Mutating a nanobody against a Neisseria periplasmic protein

The target was a periplasmic protein from Neisseria sp. 3986, or possibly one domain of it: MKKTFTALLISAAAASPLAMAKDVNIAENTSGLPAAQVENIARAAMALGAKEPLVIQKSADGVRISGSDSAVCQVKLSQDANPKILNVSCKK

The starting nanobody was: QVQLVESGGGLVQAGGSLRLSCAASGSSISDKVMGWYRQAPGKQRELVAAINTDGSANYADSVKGRFTLSRDNAKNTVYLQMNSLKPEDTAVYYCNVLLNPEYWGQGTQVTVSS

Predicted structure:
């Protein structure tokens, strides 16, 4: 339940009760993707079975997300200037 | 860019089935990984199933074996077949692309009574 991180506070100027919003616990991210895309992919991997903390690594054709429970999701991305997800495959 | 309209929700007794549709317009979804999400009152929207461009799918543990995601690219539409429904499946269901979902439709309400 903890943890680490709430770095993604949406707005420091807003006195909003974002304390209920949950940040994704990512122990390592070497993907090179923009933060919003990383969060989206990480939440998808968690929904499909990966458990925090997550390790997100660049792969030859996209990214690999590893959960603490040995679940692994491979996400293939297009190699053009505006990448899109071509495939998601998760195994436990 | 793409506009998505969800339909097929309703009230159903536990154990029942519903088939949801997600009709896309504005651009093709045939080259996109699509997901179905749900949001119960007071909870965050959560992904429950995702379908690849080749038709293979991944499911959250809470719905595996009960939900089946499919796509019909000629109709620019994805479907969620929901069998063996439980009260816990009660939520508004949304479809979207998996990467950078910016626009959300109104969703379709699914209510499962005990």
């Amino acid at each position: 339940m903890k943890k680490t991180f709430t770095a993604l506070l949406i707005s420091a100027a807003a006195a909003s009760p974002l304390a209920m919003a949950k940040d994704v616990n990512i122990a390592e991210n070497t993907s090179g993707l923009p933060a919003a895309q990383v969060e989206n992919i990480a939440r998808a991997a968690m929904a499909l079975g990966a458990k925090e903390p997550l390790v997100i690594q660049k792969s030859a054709d996209g990214v690999r997300i590893s959960g603490s429970d040995s679940a692994v999701c491979q996400v293939k991305l297009s190699q053009d200037a505006n990448p899109k997800i071509l495939n998601v495959s998760c195994k436990k | 860019q793409v506009q998505l309209v969800e339909s097929g929700g309703g009230l159903v007794q536990a154990g029942g089935s519903l088939r949801l549709s997600c009709a896309a317009s504005g651009s093709s979804i045939s080259d996109k990984v699509m997901g179905w999400y749900r949001q119960a009152p007071g909870k965050q929207r959560e992904l429950v199933a995702a379908i690849n461009t080749d038709g293979s799918a991944n499911y959250a543990d809470s719905v595996k074996g009960r939900f089946t995601l499919s796509r019909d690219n000629a109709k620019n539409t994805v479907y969620l077949q929901m069998n063996s429904l439980k009260p816990e499946d009660t939520a508004v269901y949304y479809c979207n692309v998996l990467l950078n979902p910016e626009y959300w439709g109104q969703g379709t309400q699914v209510t499962v009574s005990s």

Residues were numbered sequentially along each chain, without an antibody numbering scheme. All structures and outcomes here were computed, and none was confirmed by experiment.

The site combined a helical face of the target, including Asn40, Ile41, Ala44, Ala47 and Leu48, with a strand from Leu86 to Cys90 and the loop residue Ile85 just before it. The nanobody's framework Leu47 lay against the helical face, while Val33 of CDR1 and Asn52 and Asn58 of CDR2 met the strand. Its CDR3 residues Leu98 and Leu99 both reached target Ile85. Binder Asp31 and Asp61 formed salt bridges with target Lys84 and Lys92, respectively. A script chose the nanobody mutations, and each design was compared with the working design, the best up to that point.

The first design put serine in place of Asn52, which packed against target Asn87 and hydrogen-bonded to the backbone of Val88. The mutation was predicted to be damaging. No reliable pose emerged, perhaps because serine was too short to reach that backbone, and the starting sequence remained the working design.

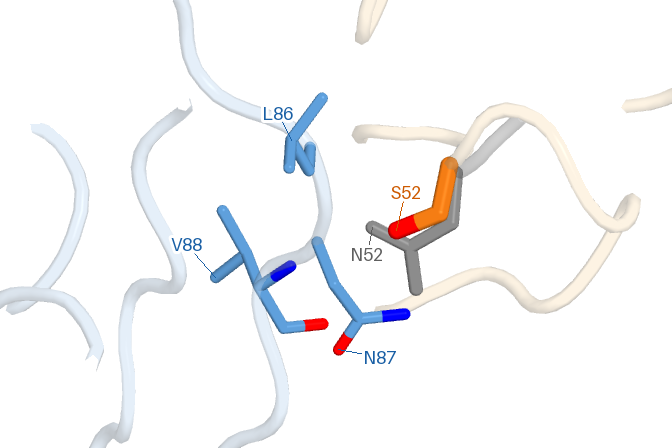
Serine in place of Asn52, overlaid on the earlier pose near target Leu86, Asn87 and Val88, with the old side chain gray, the new one orange and target residues blue. Throughout, dashed lines are the polar contacts of just the one model drawn; only those that persist from model to model count as bonds in the text.

Next came phenylalanine in place of Pro101, a CDR3 residue that only grazed target Asn40. This was predicted to be advantageous and became the working design. The ring packed against Asn40, and the pose shifted: binder Lys64 no longer sat near the like charge of target Lys92, and binder Leu99 left target Lys84. The added packing, the relieved repulsion or a loop freed from proline's constraint could each have contributed.

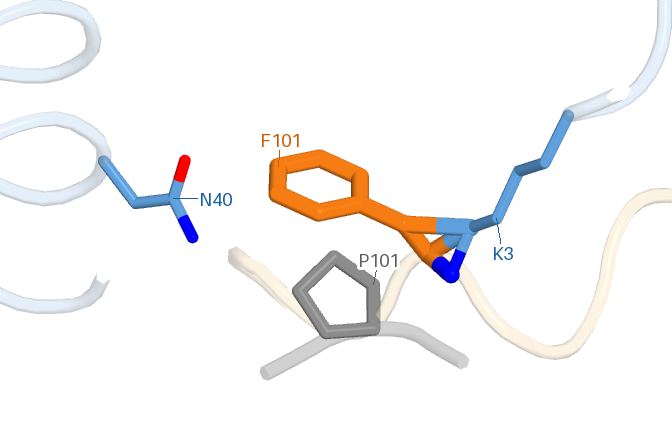
Phenylalanine in place of Pro101, with target Lys3 and Asn40.

Serine in place of Phe101 then removed the ring lying on target Asn40. The exchange was predicted to be tolerated, with no real change, and phenylalanine stayed. The pose moved and serine made no lasting contact, so ring packing alone was unlikely to explain the earlier gain.

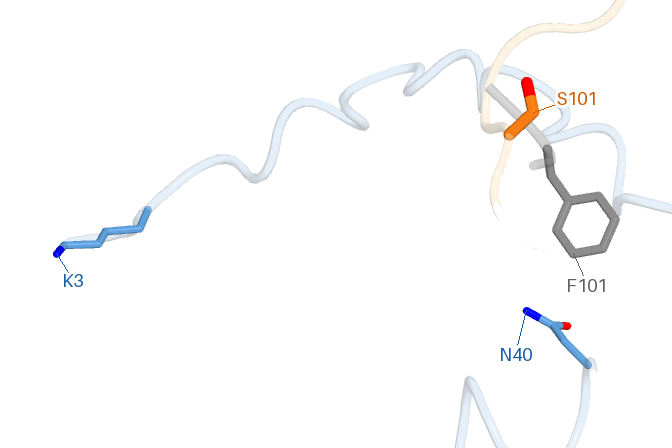
Serine in place of Phe101, with target Lys3 and Asn40.

Binder Leu99 now rested against target Asn40, Ile41 and Ile85. Phenylalanine in place of Leu99 was predicted to be damaging and was dropped. It reached the same residues from a shifted pose, so the contacts offered no clear explanation, although the ring may have been too bulky between helix and loop.

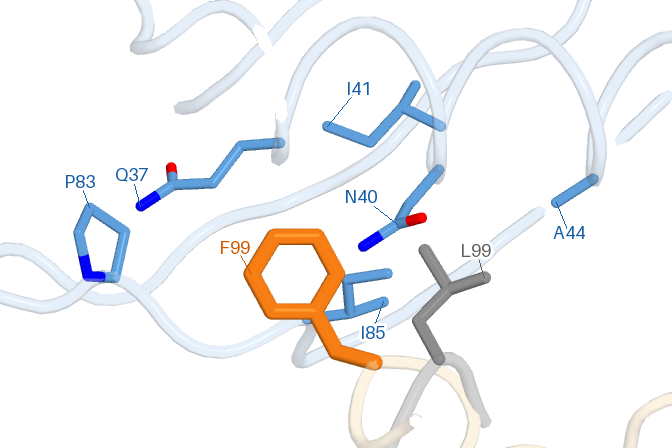
Phenylalanine in place of Leu99, among target Asn40, Ile41, Ala44 and Ile85.

One design combined aspartate in place of Tyr59, serine in place of Asn100 and isoleucine in place of Tyr103. Tyr59, in CDR2, brushed target Leu48, while the two CDR3 residues had no consistent contact. The set was predicted to be damaging and was not kept. In the shifted pose, Asp59 grazed target Ala47 and Leu48, and binder Leu99 gained packing on target Ala44. A charge beside nonpolar residues may have been costly, but no mutation was isolated.

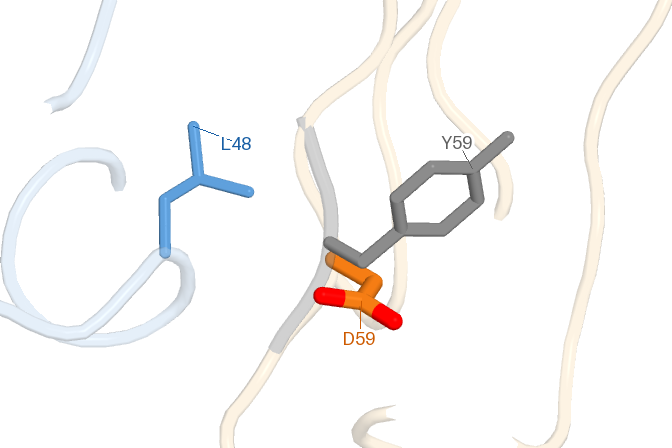
Aspartate in place of Tyr59, beside target Leu48.

Aspartate in place of Leu98 altered a side chain that packed on target Ile85. This mutation was predicted to be damaging, so leucine stayed. Asp98 lay against target Lys84 without forming a salt bridge. As the pose shifted, binder Leu47 lost target Ala47, and binder Leu99 lost target Asn40 and Ile41. Leucine's shape and nonpolar surface may have helped seat the nanobody against the helix.

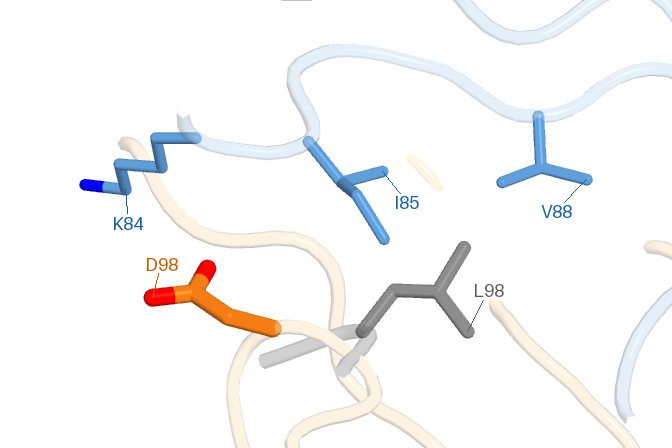
Aspartate in place of Leu98, with target Lys84, Ile85 and Val88.

Tryptophan in place of Val33, serine in place of Asn52 and threonine in place of Leu99 came together. Val33 had packed on target Ile85 and Leu86, Asn52 had bonded to the strand, and Leu99 had spanned helix and loop. The design was predicted to be severely damaging and was discarded. Its placement was uncertain. Ser52 had already fared poorly alone, but the contributions could not be separated.

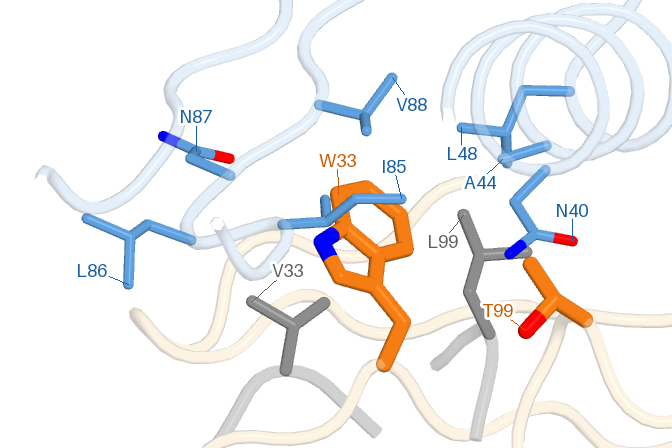
Tryptophan in place of Val33 and threonine in place of Leu99, near target Asn40, Ala44, Leu48 and Ile85 to Val88.

Methionine in place of Asn52 changed the residue that met target Asn87 and the Val88 backbone. It too was predicted to be severely damaging, and asparagine stayed. No dependable pose was found. Methionine has length to spare but lacks an amide, suggesting that hydrogen bonding mattered as well as reach.

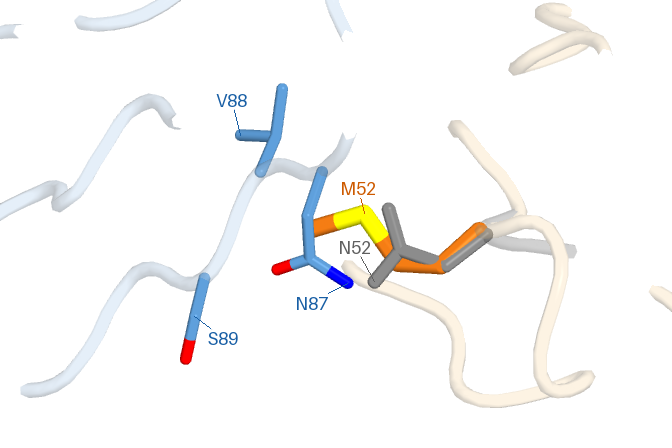
Methionine in place of Asn52, overlaid on the earlier pose near target Asn87, Val88 and Ser89.

The next design had leucine in place of Asn100, which held no regular contact with the target. Predicted to be advantageous, it became the working design, carrying both Leu100 and Phe101. The pose shifted, yet leucine made no lasting contact either. The contacts did not explain the gain, which may have come through the shape of CDR3.

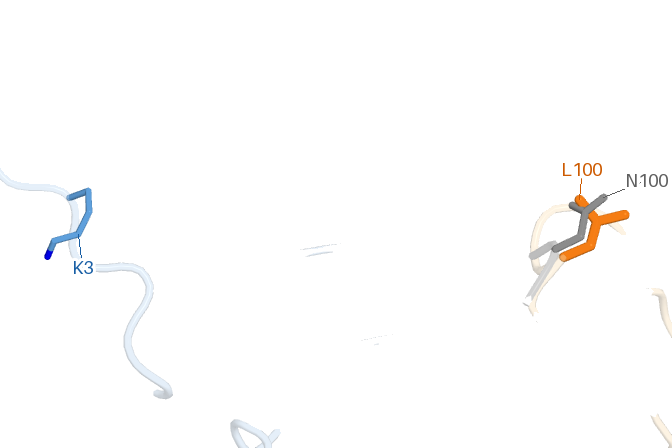
Leucine in place of Asn100, with target Lys3.

Methionine in place of Asn52 was tried again in this background, where asparagine still packed on target Asn87 and bonded to Val88. Once more it was predicted to be severely damaging and was rejected. The pose was again unresolved, so the altered CDR3 apparently could not compensate.

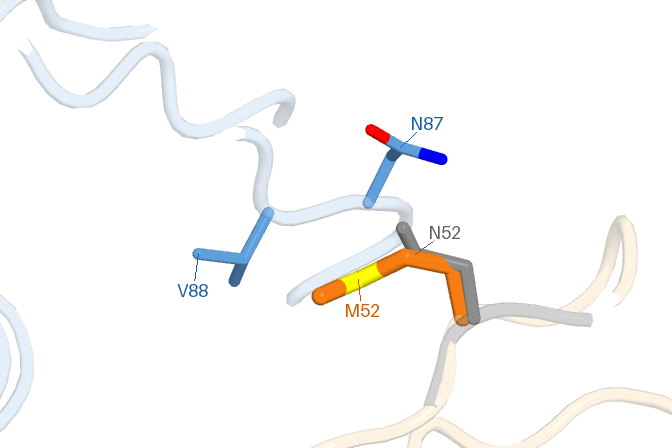
Methionine in place of Asn52, overlaid on the earlier pose near target Asn87 and Val88.

Asparagine in place of Leu99 brought a polar group to the position touching target Asn40, Ile41 and Ile85. The result was essentially unchanged: the mutation was predicted to be tolerated, and leucine was retained. Asn99 only skimmed Ile85, implying that extensive nonpolar packing was dispensable here.

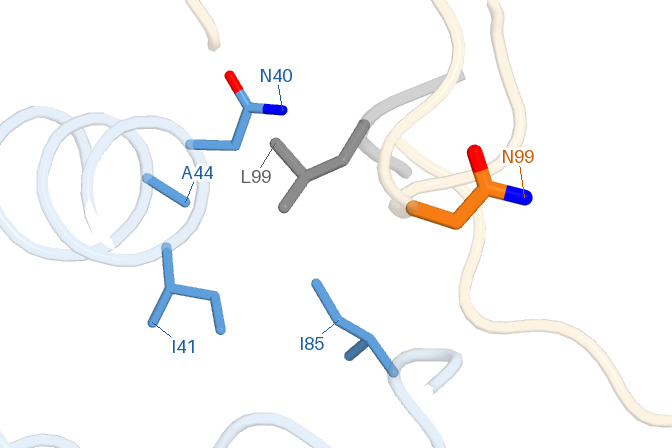
Asparagine in place of Leu99, with target Asn40, Ile41, Ala44 and Ile85.

Another design carried tyrosine in place of Asn52, isoleucine in place of Asn58 and glutamate in place of Leu98. Besides Asn52's bond to the strand, Asn58 bonded to the backbone of target Val88 and Cys90 and packed on Leu48 and Ser89, while Leu98 lightly touched target Ile85 and Val88. The combination was predicted to be severely damaging and was set aside. It gave no trustworthy pose. Losing both amides was a plausible cause, though the new charge could also have contributed.

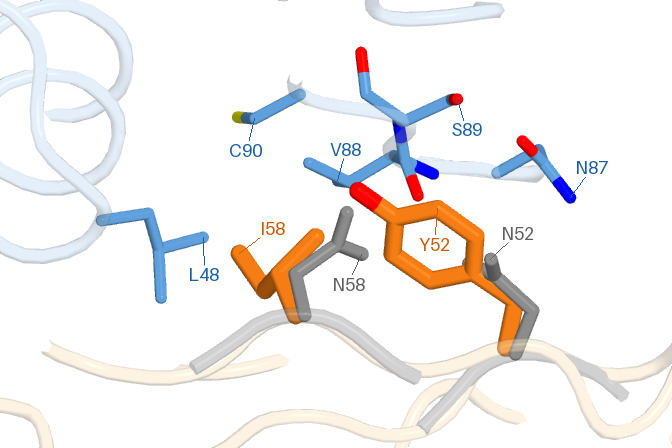
Isoleucine in place of Asn58 and tyrosine in place of Asn52, overlaid on the earlier pose near target Leu48 and Asn87 to Cys90.

Aspartate in place of Val33, leucine in place of Asn52 and alanine in place of Asn58 changed the valine on target Ile85 and Leu86 along with both strand-bonding asparagines. These were jointly predicted to be severely damaging, and none was kept. The nanobody could not be placed reliably. Neither leucine nor alanine can hydrogen-bond through its side chain, and aspartate put a charge where nonpolar packing had been, so several causes were possible.

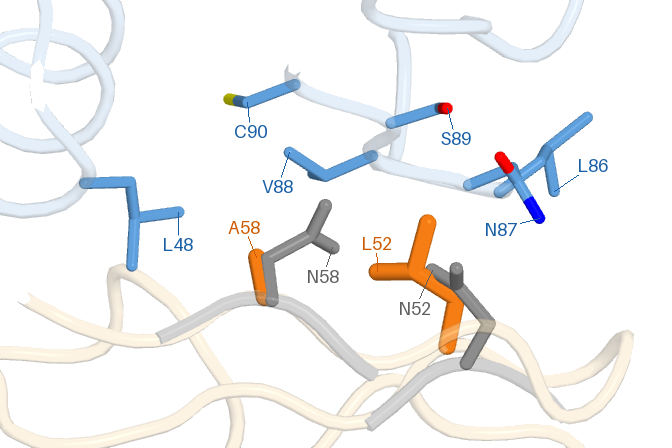
Alanine in place of Asn58 and leucine in place of Asn52, overlaid on the earlier pose near target Leu48 and Leu86 to Cys90.

With asparagine in place of Phe101, the ring against target Asn40 gave way to an amide. This was predicted to be damaging, and phenylalanine remained. Asn101 made only glancing contact with Asn40. Since serine had been tolerated without contact, albeit before Leu100 was introduced, lost packing was at best a partial explanation.

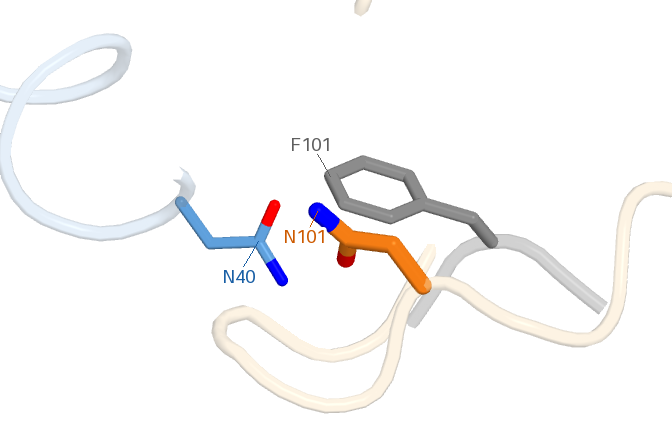
Asparagine in place of Phe101, beside target Asn40.

Valine in place of Leu98 shortened a side chain in light contact with target Ile85 and Val88. The mutation was predicted to be severely damaging and was not adopted. No convincing pose remained, which such slight contacts did not explain. With aspartate also unfavorable, the position may have depended on leucine's particular shape to support CDR3.

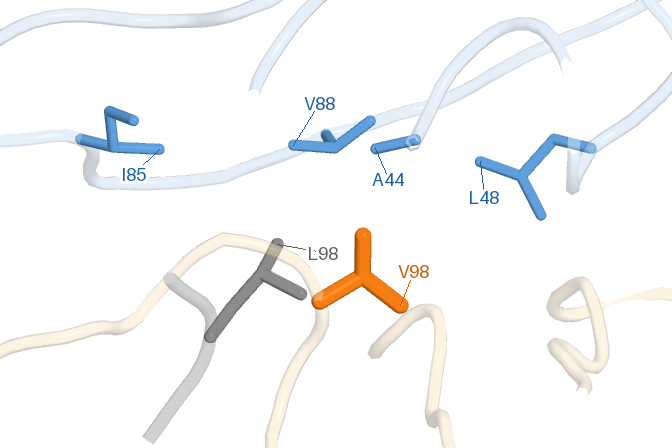
Valine in place of Leu98, with target Ala44, Leu48, Ile85 and Val88.

Phenylalanine in place of Asn52 was combined with histidine in place of Asp54 and histidine in place of Phe101. Asn52 had bonded to target Val88, Phe101 had rested on target Asn40, and Asp54 in CDR2 had no persistent contact. This design was predicted to be severely damaging and was dropped. Its pose was uncertain, as with every earlier replacement of Asn52, though the histidines' effects were unknown.

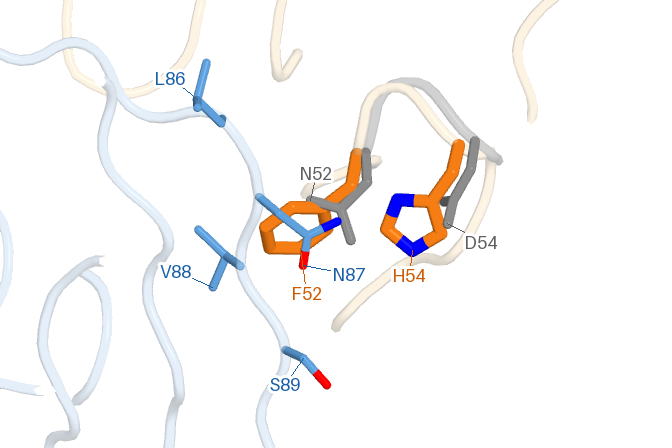
Phenylalanine in place of Asn52 and histidine in place of Asp54, overlaid on the earlier pose near target Leu86 to Ser89.

Threonine in place of Ser28, serine in place of Val33 and proline in place of Phe101 followed. Ser28 in CDR1 made no regular contact, Val33 lay on target Ile85 and Leu86, and Phe101 lay on target Asn40. The trio was predicted to be severely damaging, leaving the working design unchanged. The nanobody took a different pose, with Ser33 packing on target Leu48 and Val88 and hydrogen-bonding to Asn87 and the Val88 backbone. Thr28 and Pro101 made no stable contacts. The new bonds apparently did not make up for what was lost, but no single mutation could be blamed.

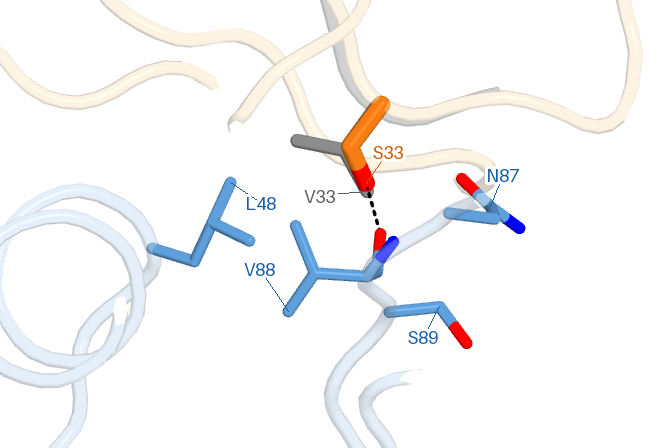
Serine in place of Val33, with the old binder overlaid on the new pose near target Leu48 and Asn87 to Ser89.

Serine in place of Thr53 trimmed a CDR2 residue with no consistent target contact. It was predicted to be tolerated, making no appreciable difference, and threonine stayed. Serine made no steady contact either, so the missing methyl group probably mattered little.

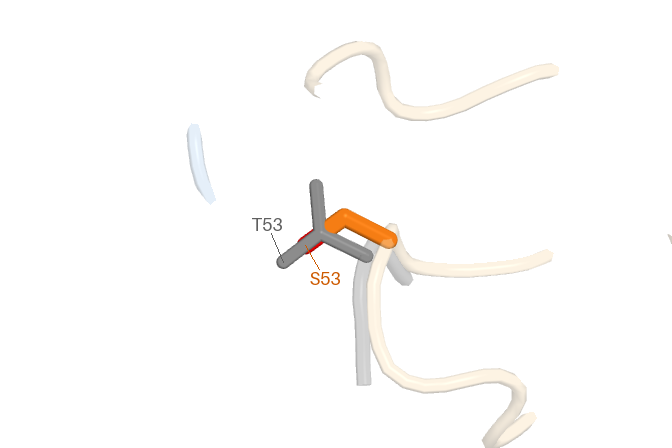
Serine in place of Thr53, with no target residue close enough to be drawn.

Serine in place of Thr53 and asparagine in place of Leu99 then returned, together with valine in place of Leu100. Of the old residues, only Leu99 had steady contacts, with target Asn40, Ile41 and Ile85. The combination was predicted to be advantageous and became the working design. Asn99 now hydrogen-bonded to the backbone of target Asn40 and packed on Asn40 and Ile85, while Ser53 and Val100 made no lasting contacts. Valine may have helped position Asn99, but it was never tried alone, and the other two had been neutral singly, so the gain belonged to the set.

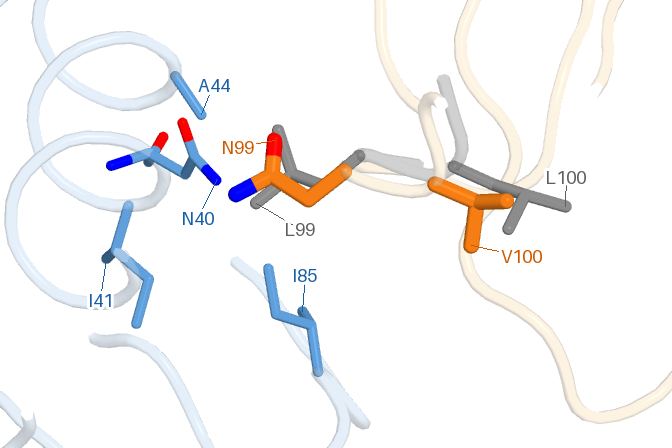
Asparagine in place of Leu99 and valine in place of Leu100, with target Asn40, Ile41, Ala44 and Ile85.

That design was the best overall, with a confidently modelled interface predicted to be far better than the starting one. It carried the mutations Ser53, Asn99, Val100 and Phe101: QVQLVESGGGLVQAGGSLRLSCAASGSSISDKVMGWYRQAPGKQRELVAAINSDGSANYADSVKGRFTLSRDNAKNTVYLQMNSLKPEDTAVYYCNVLNVFEYWGQGTQVTVSS

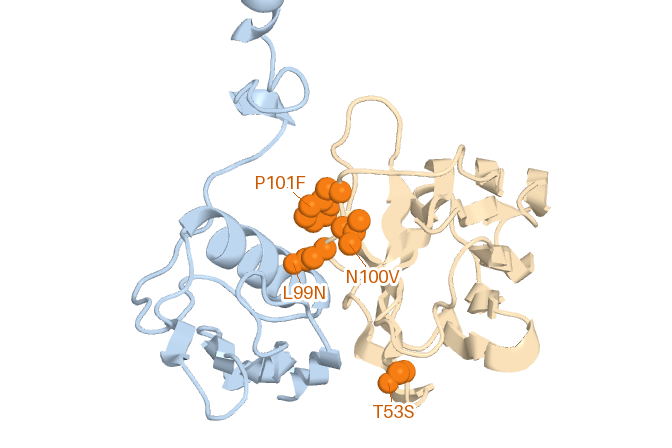
The whole final complex, with the target pale blue, the binder pale orange and side chains that differ from the start as orange spheres.

Taken together, the predictions favored a binder that paired backbone hydrogen bonds along the target's strand with nonpolar packing beside it. The clearest preference was for binder Asn52 at target Asn87 and Val88, since every design replacing it lost a reliable pose. Binder Asn58, bonded to target Val88 and Cys90, and Val33, on target Ile85 to Asn87, also looked worth keeping, although both were changed only in combinations. In the framework, Leu47 covered target Ala44, Ala47 and Leu48, Asp61 paired with target Lys92, and Gln44 met target Met20 and Ala21; none of these was varied.

In CDR3, the predictions favored leucine at 98 against target Ile85, and a medium-sized residue at 99 near target Asn40, with asparagine best in the company of Ser53 and Val100. Aliphatic residues at 100 featured in improved designs despite lacking steady contacts, and phenylalanine suited 101, with serine comparable where it was tried. They argued against removing the strand-bonding amides, shortening or charging residue 98, and placing phenylalanine at 99 or asparagine at 101.